User: An arginine on a loop, followed at once by an acid and then by three more acids on the next helix, is the most striking feature of this site on the HicA family toxin of a type II toxin-antitoxin system. The binder is a nanobody. Here are the two chains.

Target, HicA family toxin: MSRLNPCKRRDFIKKLRKLGFEQPRSGTRHQFMIYQQYRLTIPSNSEYSVPQLKMMIKEVENIMSREITIDEWNEL

Starting nanobody: QVQLAESGGGLVQPGGSLRLSCSASGGIDSFNIMGWYRQAPGKQRELVASILITGKGKTNYADSVKGRFTISRDNVEKRVYLEMNNLKPEDTAVYYCNAILDGTHYWGQGTQVTVSS

A model of the two together, with the target as the first chain:
């Protein structure tokens, strides 16, 4: 059974690149990544806990208008 | 100069089947993800199905097509296919092949699928 694990920031960024997000850009306080016309703020912590990652993946899903299953996320 | 080419669209009756094919110049092995999107008149382009090109080839489907459509890849012919079964009038759209490599999206020209009696 697949489960979500904590994710390092660098790995989160790499997975988003594979999903079609552009490379990270610097904002005033945080990096952000762009998907088409939408921005996603990339929190500065080096690792994301499972609760934080769930919230971030949900935002990615909303931006992309697309579901991302746990199996898909883990395989990215 | 990545170029994607779709084929297999056409007119079918409700309940019918079609198989879409997508090829890429230089093959498909370098992409992260390939998939199919569709766009009906007056609607936004939506994901239909996707397949990871690396790893175990995990697939993802829109709820509206689950159980009726199957995405697959052929590593020998270097193509991605969409098998569409039990087609319904609401499946009528232009279907676009999509490939993603490190934040860049590549799109085909689109192939028309029309489901009508």
């Amino acid at each position: 059974m697949s489960r979500l694990n904590p994710c390092k920031r660098r790995d989160f960024i790499k997975k988003l690149r594979k999903l079609g997000f552009e490379q990270p850009r610097s904002g005033t306080r945080h990096q952000f990544m762009i998907y088409q016309q939408y921005r996603l703020t990339i929190p500065s912590n080096s690792e994301y806990s499972v609760p934080q990652l769930k919230m971030m993946i949900k935002e990615v899903e909303n931006i992309m208008s697309r579901e991302i299953t746990i199996d898909e996320w883990n395989e990215l | 100069q990545v170029q994607l080419a779709e084929s297999g669209g056409g007119l079918v009756q409700p309940g019918g089947s079609l198989r879409l094919s997508c090829s890429a110049s230089g093959g498909i092995d370098s992409f992260n993800i390939m998939g199919w999107y569709r766009q009906a008149p007056g609607k936004q382009r939506e994901l239909v199905a996707s397949i990871l090109i690396t790893g175990k080839g995990k697939t993802n489907y829109a709820d509206s097509v689950k159980g009726r459509f199957t995405i697959s890849r052929d590593n020998v012919e270097k193509r991605v296919y969409l098998e569409m079964n039990n087609l319904k009038p609401e499946d009528t759209a232009v279907y676009y092949c999509n490939a993603i490599l490190d934040g860049t999206h590549y799109w085909g020209q689109g192939t028309q699928v029309t489901v009508s009696s």

What does the starting design do there?

Advisor: Residues are numbered straight along each chain, not by an antibody scheme. The arginine is the target's Arg66; the acids are Glu67, Asp71, Glu72 and Glu75. In the starting model, the binder's Ser50 hydrogen-bonds to Arg66 and its Lys58 pairs with Asp71. The binder's CDR1 and CDR3 cover a second patch, around the target's Arg17, Lys18, Leu19 and Gly20. Whether a change helps or hurts binding is a computed prediction, as are the structures, and no measurement has checked either.

User: The first mutant is p.Ile100Gly, in CDR3. How does it fare against the starting design, which is the reference for now?

Advisor: It is a predicted loss, so the reference stays. Ile100 lies against the target's Leu19 and Gly20. With glycine, the model no longer settles on a reliable arrangement. A likely reason is the loss of the apolar side chain that covered Leu19.

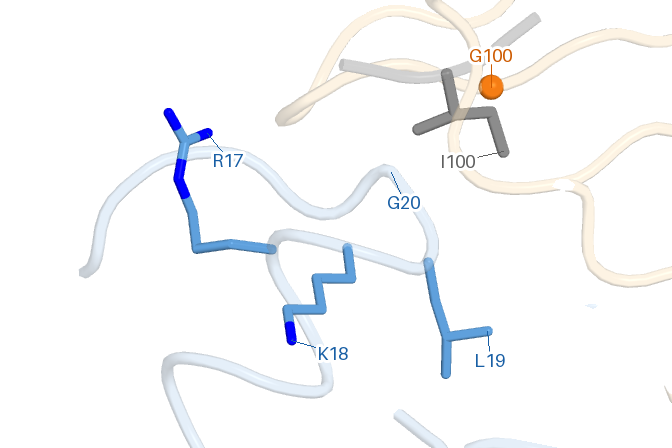
Close-up of p.Ile100Gly, with the old side chain gray, the new one orange and the target's Arg17, Lys18, Leu19 and Gly20 blue. In every panel, a dashed line is a polar contact in that particular model; the discussion ignores those that don't recur across predictions.

User: Next is a double mutant, p.Ile33Tyr + p.Leu101Glu, pairing a CDR1 mutation with a CDR3 one.

Advisor: This pair comes out ahead in the prediction and becomes the reference. Ile33 touches only the target's Leu19, whereas Tyr33 reaches Lys18, Leu19 and Leu76 and hydrogen-bonds to Glu72. Residue 101 has no lasting contact before or after, though the neighboring Asp102 gains a salt bridge with the target's Arg17. The binder's Leu47, Ser50 and Leu52 lose contacts with Arg66 and Glu75. Tyrosine's larger, aromatic and partly polar side chain probably suits this mixed patch, but the two mutations came together, so neither can claim the gain.

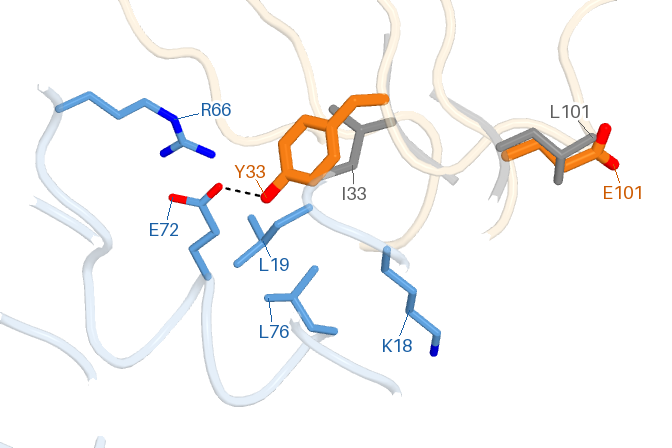
Close-up of p.Ile33Tyr + p.Leu101Glu beside the target's Lys18, Leu19, Arg66, Glu72 and Leu76.

User: Now p.Asn32Pro + p.Ile100Leu, on that new reference.

Advisor: Together they are predicted to be strongly damaging, and the reference is kept. Asn32 rests on the target's Lys18 and Ile100 on Leu19 and Gly20; in the mutant, neither position has a contact that can be trusted. Proline stiffens a backbone, which may disturb CDR1, but the pair doesn't show which mutation does the harm.

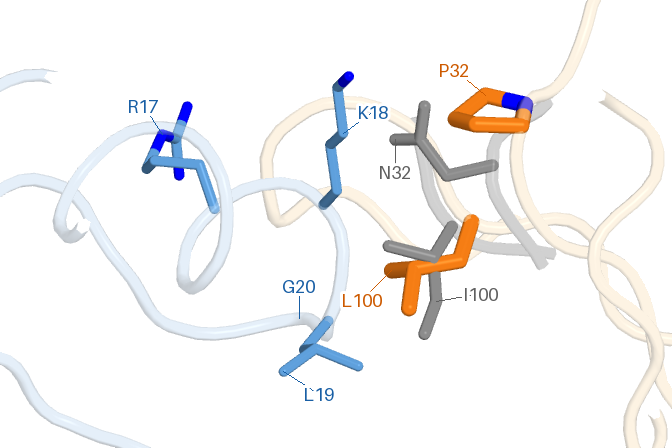
Close-up of p.Asn32Pro + p.Ile100Leu beside the target's Arg17, Lys18, Leu19 and Gly20.

User: And p.Ile100Val alone, which trims the side chain by a single carbon?

Advisor: The modelled interaction gets much weaker, and the reference is unchanged. Isoleucine covers Leu19 and Gly20 of the target, while the valine version gives no dependable placement. Both side chains are apolar and branched, so the contacts don't explain why so small a trim should cost so much.

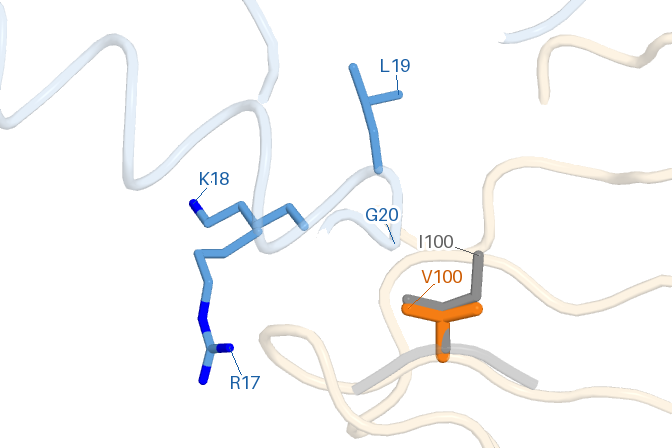
Close-up of p.Ile100Val beside the target's Arg17, Lys18, Leu19 and Gly20.

User: Moving to CDR2, what about p.Ser50Trp?

Advisor: A large predicted loss; the reference holds. In this reference Ser50 only grazes the target's Arg66, having lost the hydrogen bond it made in the starting design. Tryptophan leaves the model without a clear binding arrangement. Its bulk is the likeliest problem at a position occupied by so small a residue.

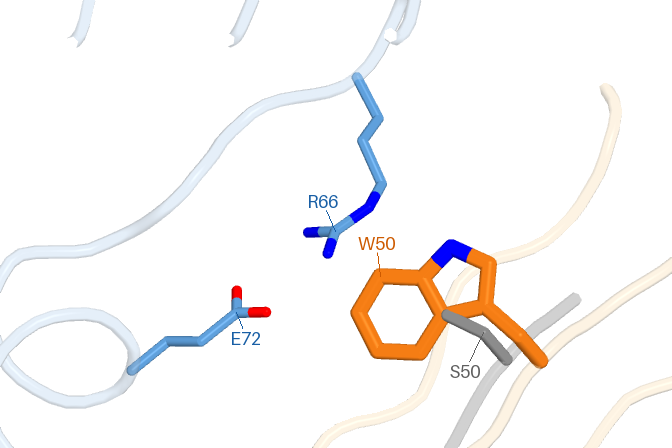
Close-up of p.Ser50Trp beside the target's Arg66 and Glu72.

User: Also in CDR2, p.Lys56Asp reverses a charge.

Advisor: That reversal falls far behind in the prediction, so Lys56 remains. The lysine lies along the target's Glu75, and its backbone hydrogen-bonds to the same residue. Aspartate yields no trustworthy interface. Setting one acid against another probably brings repulsion where the lysine had offered attraction.

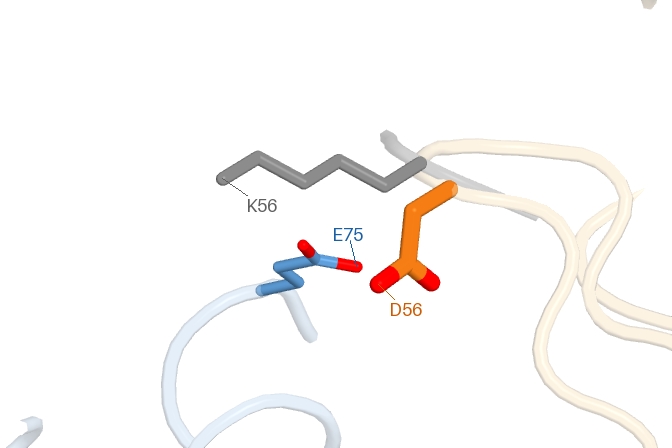
Close-up of p.Lys56Asp beside the target's Glu75.

User: Back in CDR1, how does p.Tyr33Asn do?

Advisor: It is predicted to be severely damaging, and the reference keeps Tyr33. That tyrosine touches Lys18, Leu19 and Leu76 of the target and hydrogen-bonds to Glu72. Asparagine can still hydrogen-bond, yet the model finds no firm pose for it. The missing aromatic surface is a plausible cause.

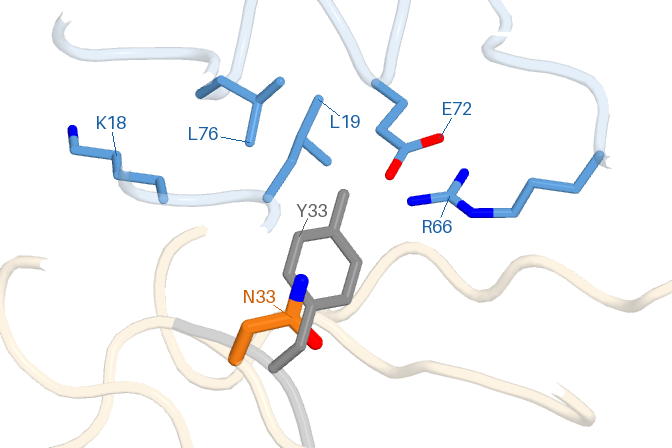
Close-up of p.Tyr33Asn beside the target's Lys18, Leu19, Arg66, Glu72 and Leu76.

User: Then p.Lys58Ile, in CDR2, takes a positive charge away from a patch rich in acids.

Advisor: A large predicted gain, and this mutant is the new reference. Lys58 lies against the target's Glu72, but the salt bridge to Asp71 seen in the starting design is already absent from the reference. Ile58 touches Asp71, Glu72 and Glu75. Perhaps an apolar side chain rests more easily against the carbon portions of these acids than a lysine whose charge has no partner.

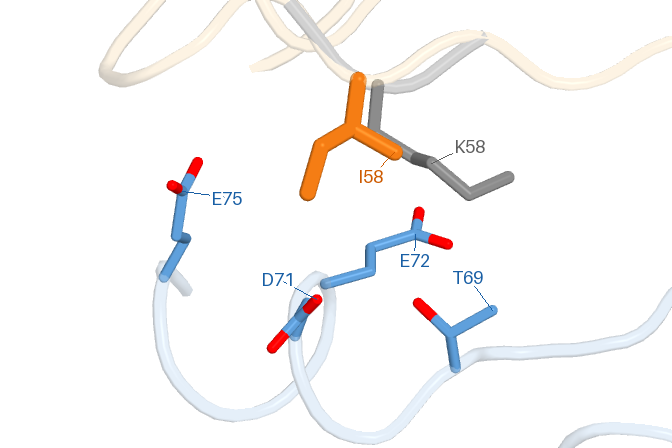
Close-up of p.Lys58Ile beside the target's Thr69, Asp71, Glu72 and Glu75.

User: On that reference, p.His105Ile in CDR3?

Advisor: It comes out behind in the prediction, so His105 stays. The histidine contacts the target's Gly20 and hydrogen-bonds to its backbone; isoleucine keeps the contact but not the bond, which its side chain can't make. Elsewhere, the binder's Asn60 gives up hydrogen bonds to Arg66 and Glu72 for one to the backbone of Glu67, and Leu47 gains contact with Arg66. Lost polar contacts are the likely cost.

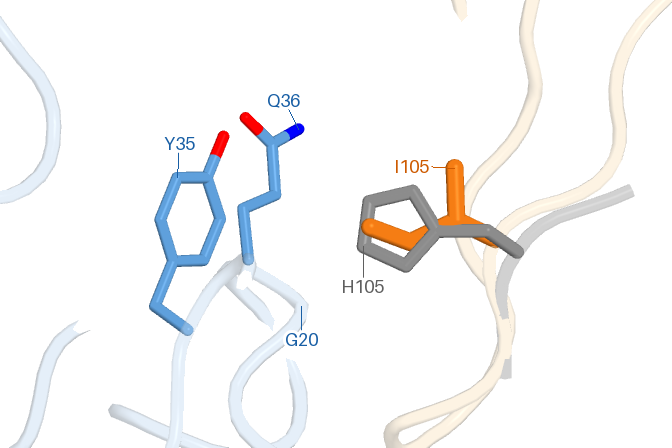
Close-up of p.His105Ile beside the target's Gly20, Tyr35 and Gln36.

User: p.Ile100Gly comes up again, now in a reference carrying Tyr33, Ile58 and Glu101.

Advisor: This time it is predicted to be advantageous, and it becomes the reference. Ile100's contacts with Leu19 and Gly20 disappear, and Gly100 has only a faint touch on the target's Lys18. The whole pose shifts, however. Asn32, Tyr33 and Tyr37 of the binder now hydrogen-bond to the target's backbone at Lys18, Leu19 and Met64 respectively, while Tyr33 gives up Glu72, Lys18 and Leu76. The smaller residue may let the two surfaces resettle. The same mutation was a predicted loss in the starting design, so its value depends on its surroundings.

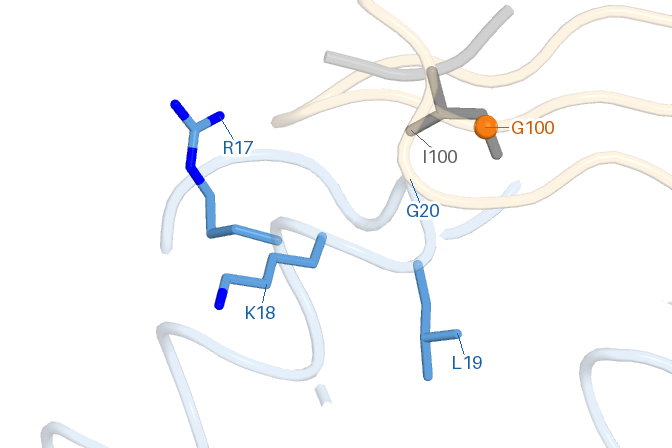
Close-up of p.Ile100Gly in the later reference, beside the target's Arg17, Lys18, Leu19 and Gly20.

User: Another double mutant follows: p.Leu52Ala + p.Gly103Tyr, in CDR2 and CDR3.

Advisor: The pair drops far behind in the prediction, leaving the reference in place. Leu52 had covered the target's Glu75, and Gly103 had shared a backbone-to-backbone hydrogen bond with Arg17. The mutant is modelled in a different pose: Ala52 meets Gln37 and Tyr38, while Tyr103 lies among Leu40, Thr41, Met55, Met56 and Glu59 and hydrogen-bonds to the backbone of Thr41. The large aromatic ring may favor that other surface, but the pair doesn't separate the two effects.

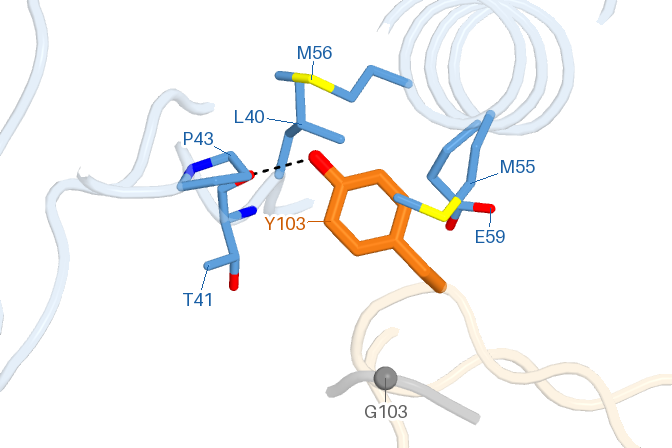
Close-up of p.Gly103Tyr from the double mutant, with the old binder laid onto the new pose, beside the target's Leu40, Thr41, Pro43, Met55, Met56 and Glu59.

User: What if the new glycine gains an acid, p.Gly100Asp?

Advisor: The modelled interaction gets much weaker, and Gly100 is retained. The glycine lightly touches the target's Lys18, a residue that might be expected to welcome an acid. Instead, the model offers no reliable arrangement. Charge alone doesn't account for that; the added side chain may simply not fit the resettled pose.

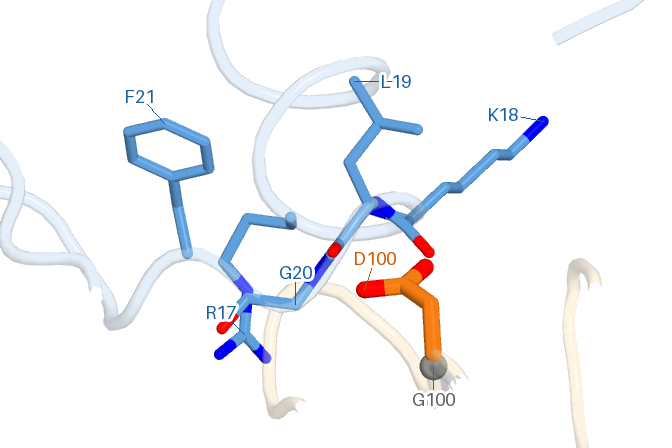
Close-up of p.Gly100Asp, laid onto the reference pose, beside the target's Arg17, Lys18, Leu19, Gly20 and Phe21.

User: p.Leu52Ser, in CDR2?

Advisor: There is a predicted loss, and Leu52 stays in the reference. Leucine lies over the target's Glu75; serine hydrogen-bonds to that same acid. The new bond apparently doesn't repay the apolar surface given up.

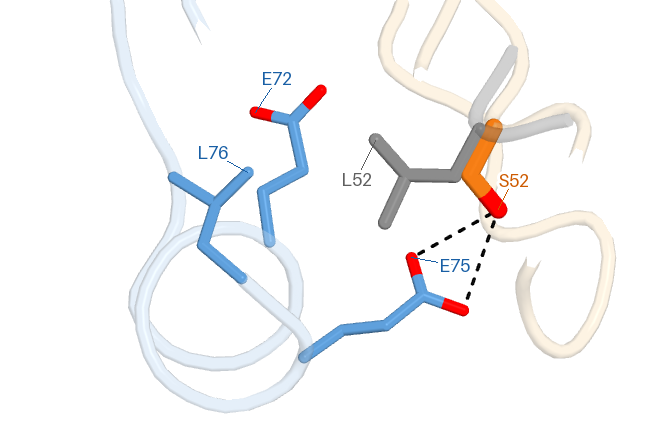
Close-up of p.Leu52Ser beside the target's Glu72, Glu75 and Leu76.

User: And p.Leu52Ala, this time without the change at Gly103?

Advisor: On its own it is still a large predicted loss, so the reference doesn't move. Ala52 has no stable contact with the target, probably because it is too short to replace leucine's cover over Glu75. The binder's Lys56 gains a salt bridge with Glu75 but loses its backbone hydrogen bond there. This mutation alone could therefore account for much of the double mutant's loss, though the effect of p.Gly103Tyr remains unknown.

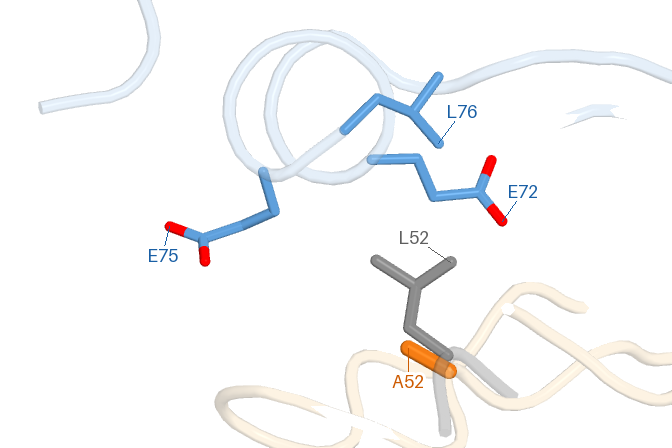
Close-up of p.Leu52Ala beside the target's Glu72, Glu75 and Leu76.

User: Returning to CDR1, p.Tyr33Ser?

Advisor: Predicted to be heavily damaging; Tyr33 remains. In this reference the tyrosine lies against the target's Leu19 and hydrogen-bonds to its backbone. Serine makes only slight contact with Lys18 and Leu19, and new contact between the binder's Leu52 and Glu72 doesn't compensate. Serine is probably too small to fill the tyrosine's place.

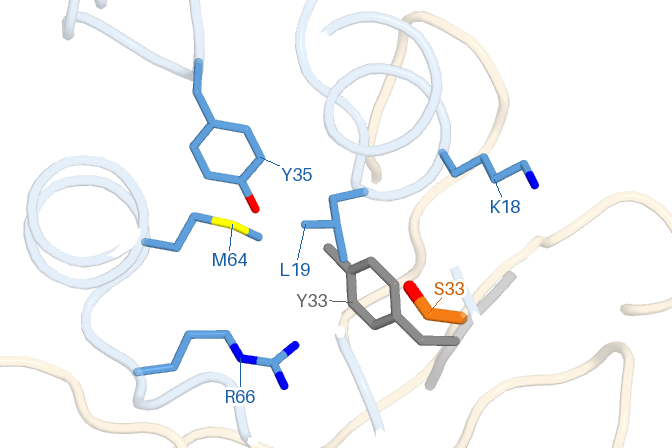
Close-up of p.Tyr33Ser beside the target's Lys18, Leu19, Tyr35, Met64 and Arg66.

User: p.Tyr33Met keeps more bulk at that position.

Advisor: Even so, the prediction shows a large loss, and the reference is unchanged. Met33 touches the target's Leu19 and Arg66, and the binder's Lys56 gains contact with Glu75. What goes missing is the hydrogen bond to Leu19's backbone, along with the aromatic ring. Apolar bulk alone seems not to be enough.

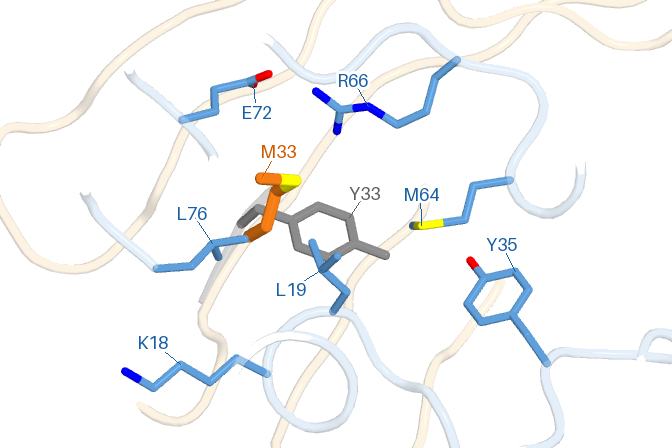
Close-up of p.Tyr33Met beside the target's Lys18, Leu19, Tyr35, Met64, Arg66, Glu72 and Leu76.

User: p.Ser50Arg, beside that striking arginine?

Advisor: It falls far behind in the prediction, and Ser50 is kept. In this reference the serine hydrogen-bonds to both Arg66 and Glu72 of the target. Arginine leaves no well-defined pose. Its size, and its positive charge near Arg66, are likely obstacles.

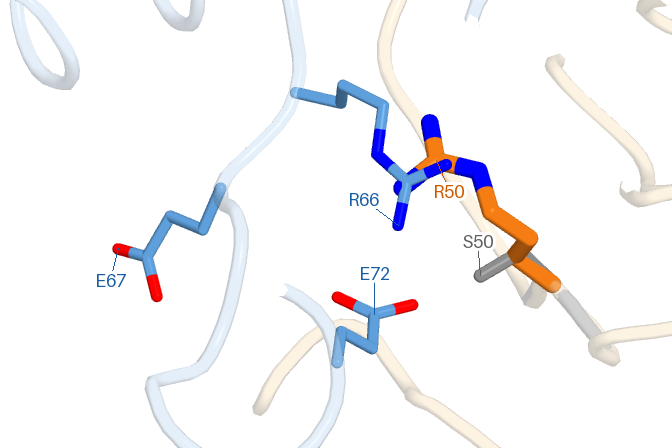
Close-up of p.Ser50Arg, laid onto the reference pose, beside the target's Arg66, Glu67 and Glu72.

User: Which design stands at the end?

Advisor: The reference set by the second p.Ile100Gly mutant is the overall best, with a large predicted gain over the starting design. It carries p.Ile33Tyr + p.Lys58Ile + p.Ile100Gly + p.Leu101Glu.

Final nanobody: QVQLAESGGGLVQPGGSLRLSCSASGGIDSFNYMGWYRQAPGKQRELVASILITGKGITNYADSVKGRFTISRDNVEKRVYLEMNNLKPEDTAVYYCNAGEDGTHYWGQGTQVTVSS

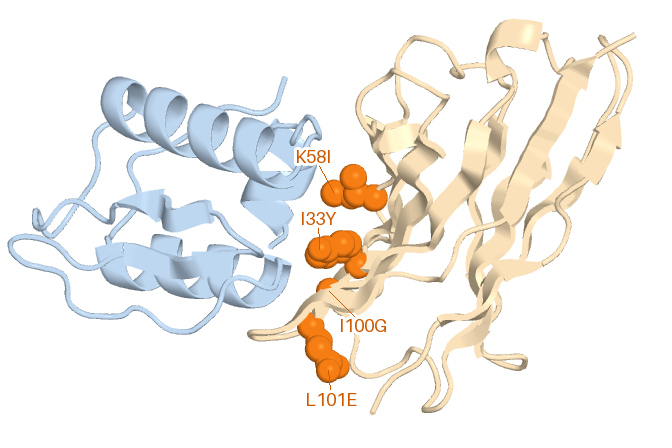
The whole final complex, with the target pale blue, the binder pale orange and the side chains that differ from the start shown as orange spheres.

User: So what does this target want from a binder?

Advisor: At position 33, the predictions favor tyrosine, which combines an aromatic ring with a hydrogen bond to the target near Leu19; asparagine, serine and methionine all lose heavily. Its first gain over isoleucine came alongside p.Leu101Glu, so that step isn't proof for tyrosine alone.

Facing the acidic helix, they favor apolar side chains at 52 and 58: leucine over Glu75, and isoleucine across Asp71 and Glu75. An acid at 56, close to Glu75, is best avoided. Beside Arg66, position 50 favors a small polar serine over tryptophan or arginine. At 105, histidine is preferred to isoleucine.

Position 100 needs the most caution. Glycine is favored only in the later background, valine and aspartate fail in the backgrounds where they were tried, and leucine was seen only alongside p.Asn32Pro. Gly103 and Asn32 make backbone and side-chain hydrogen bonds, respectively, in the final model, but their mutations were never tested alone. The broader lesson is to match side chains to the surface they meet, and to retest a position when the pose around it changes.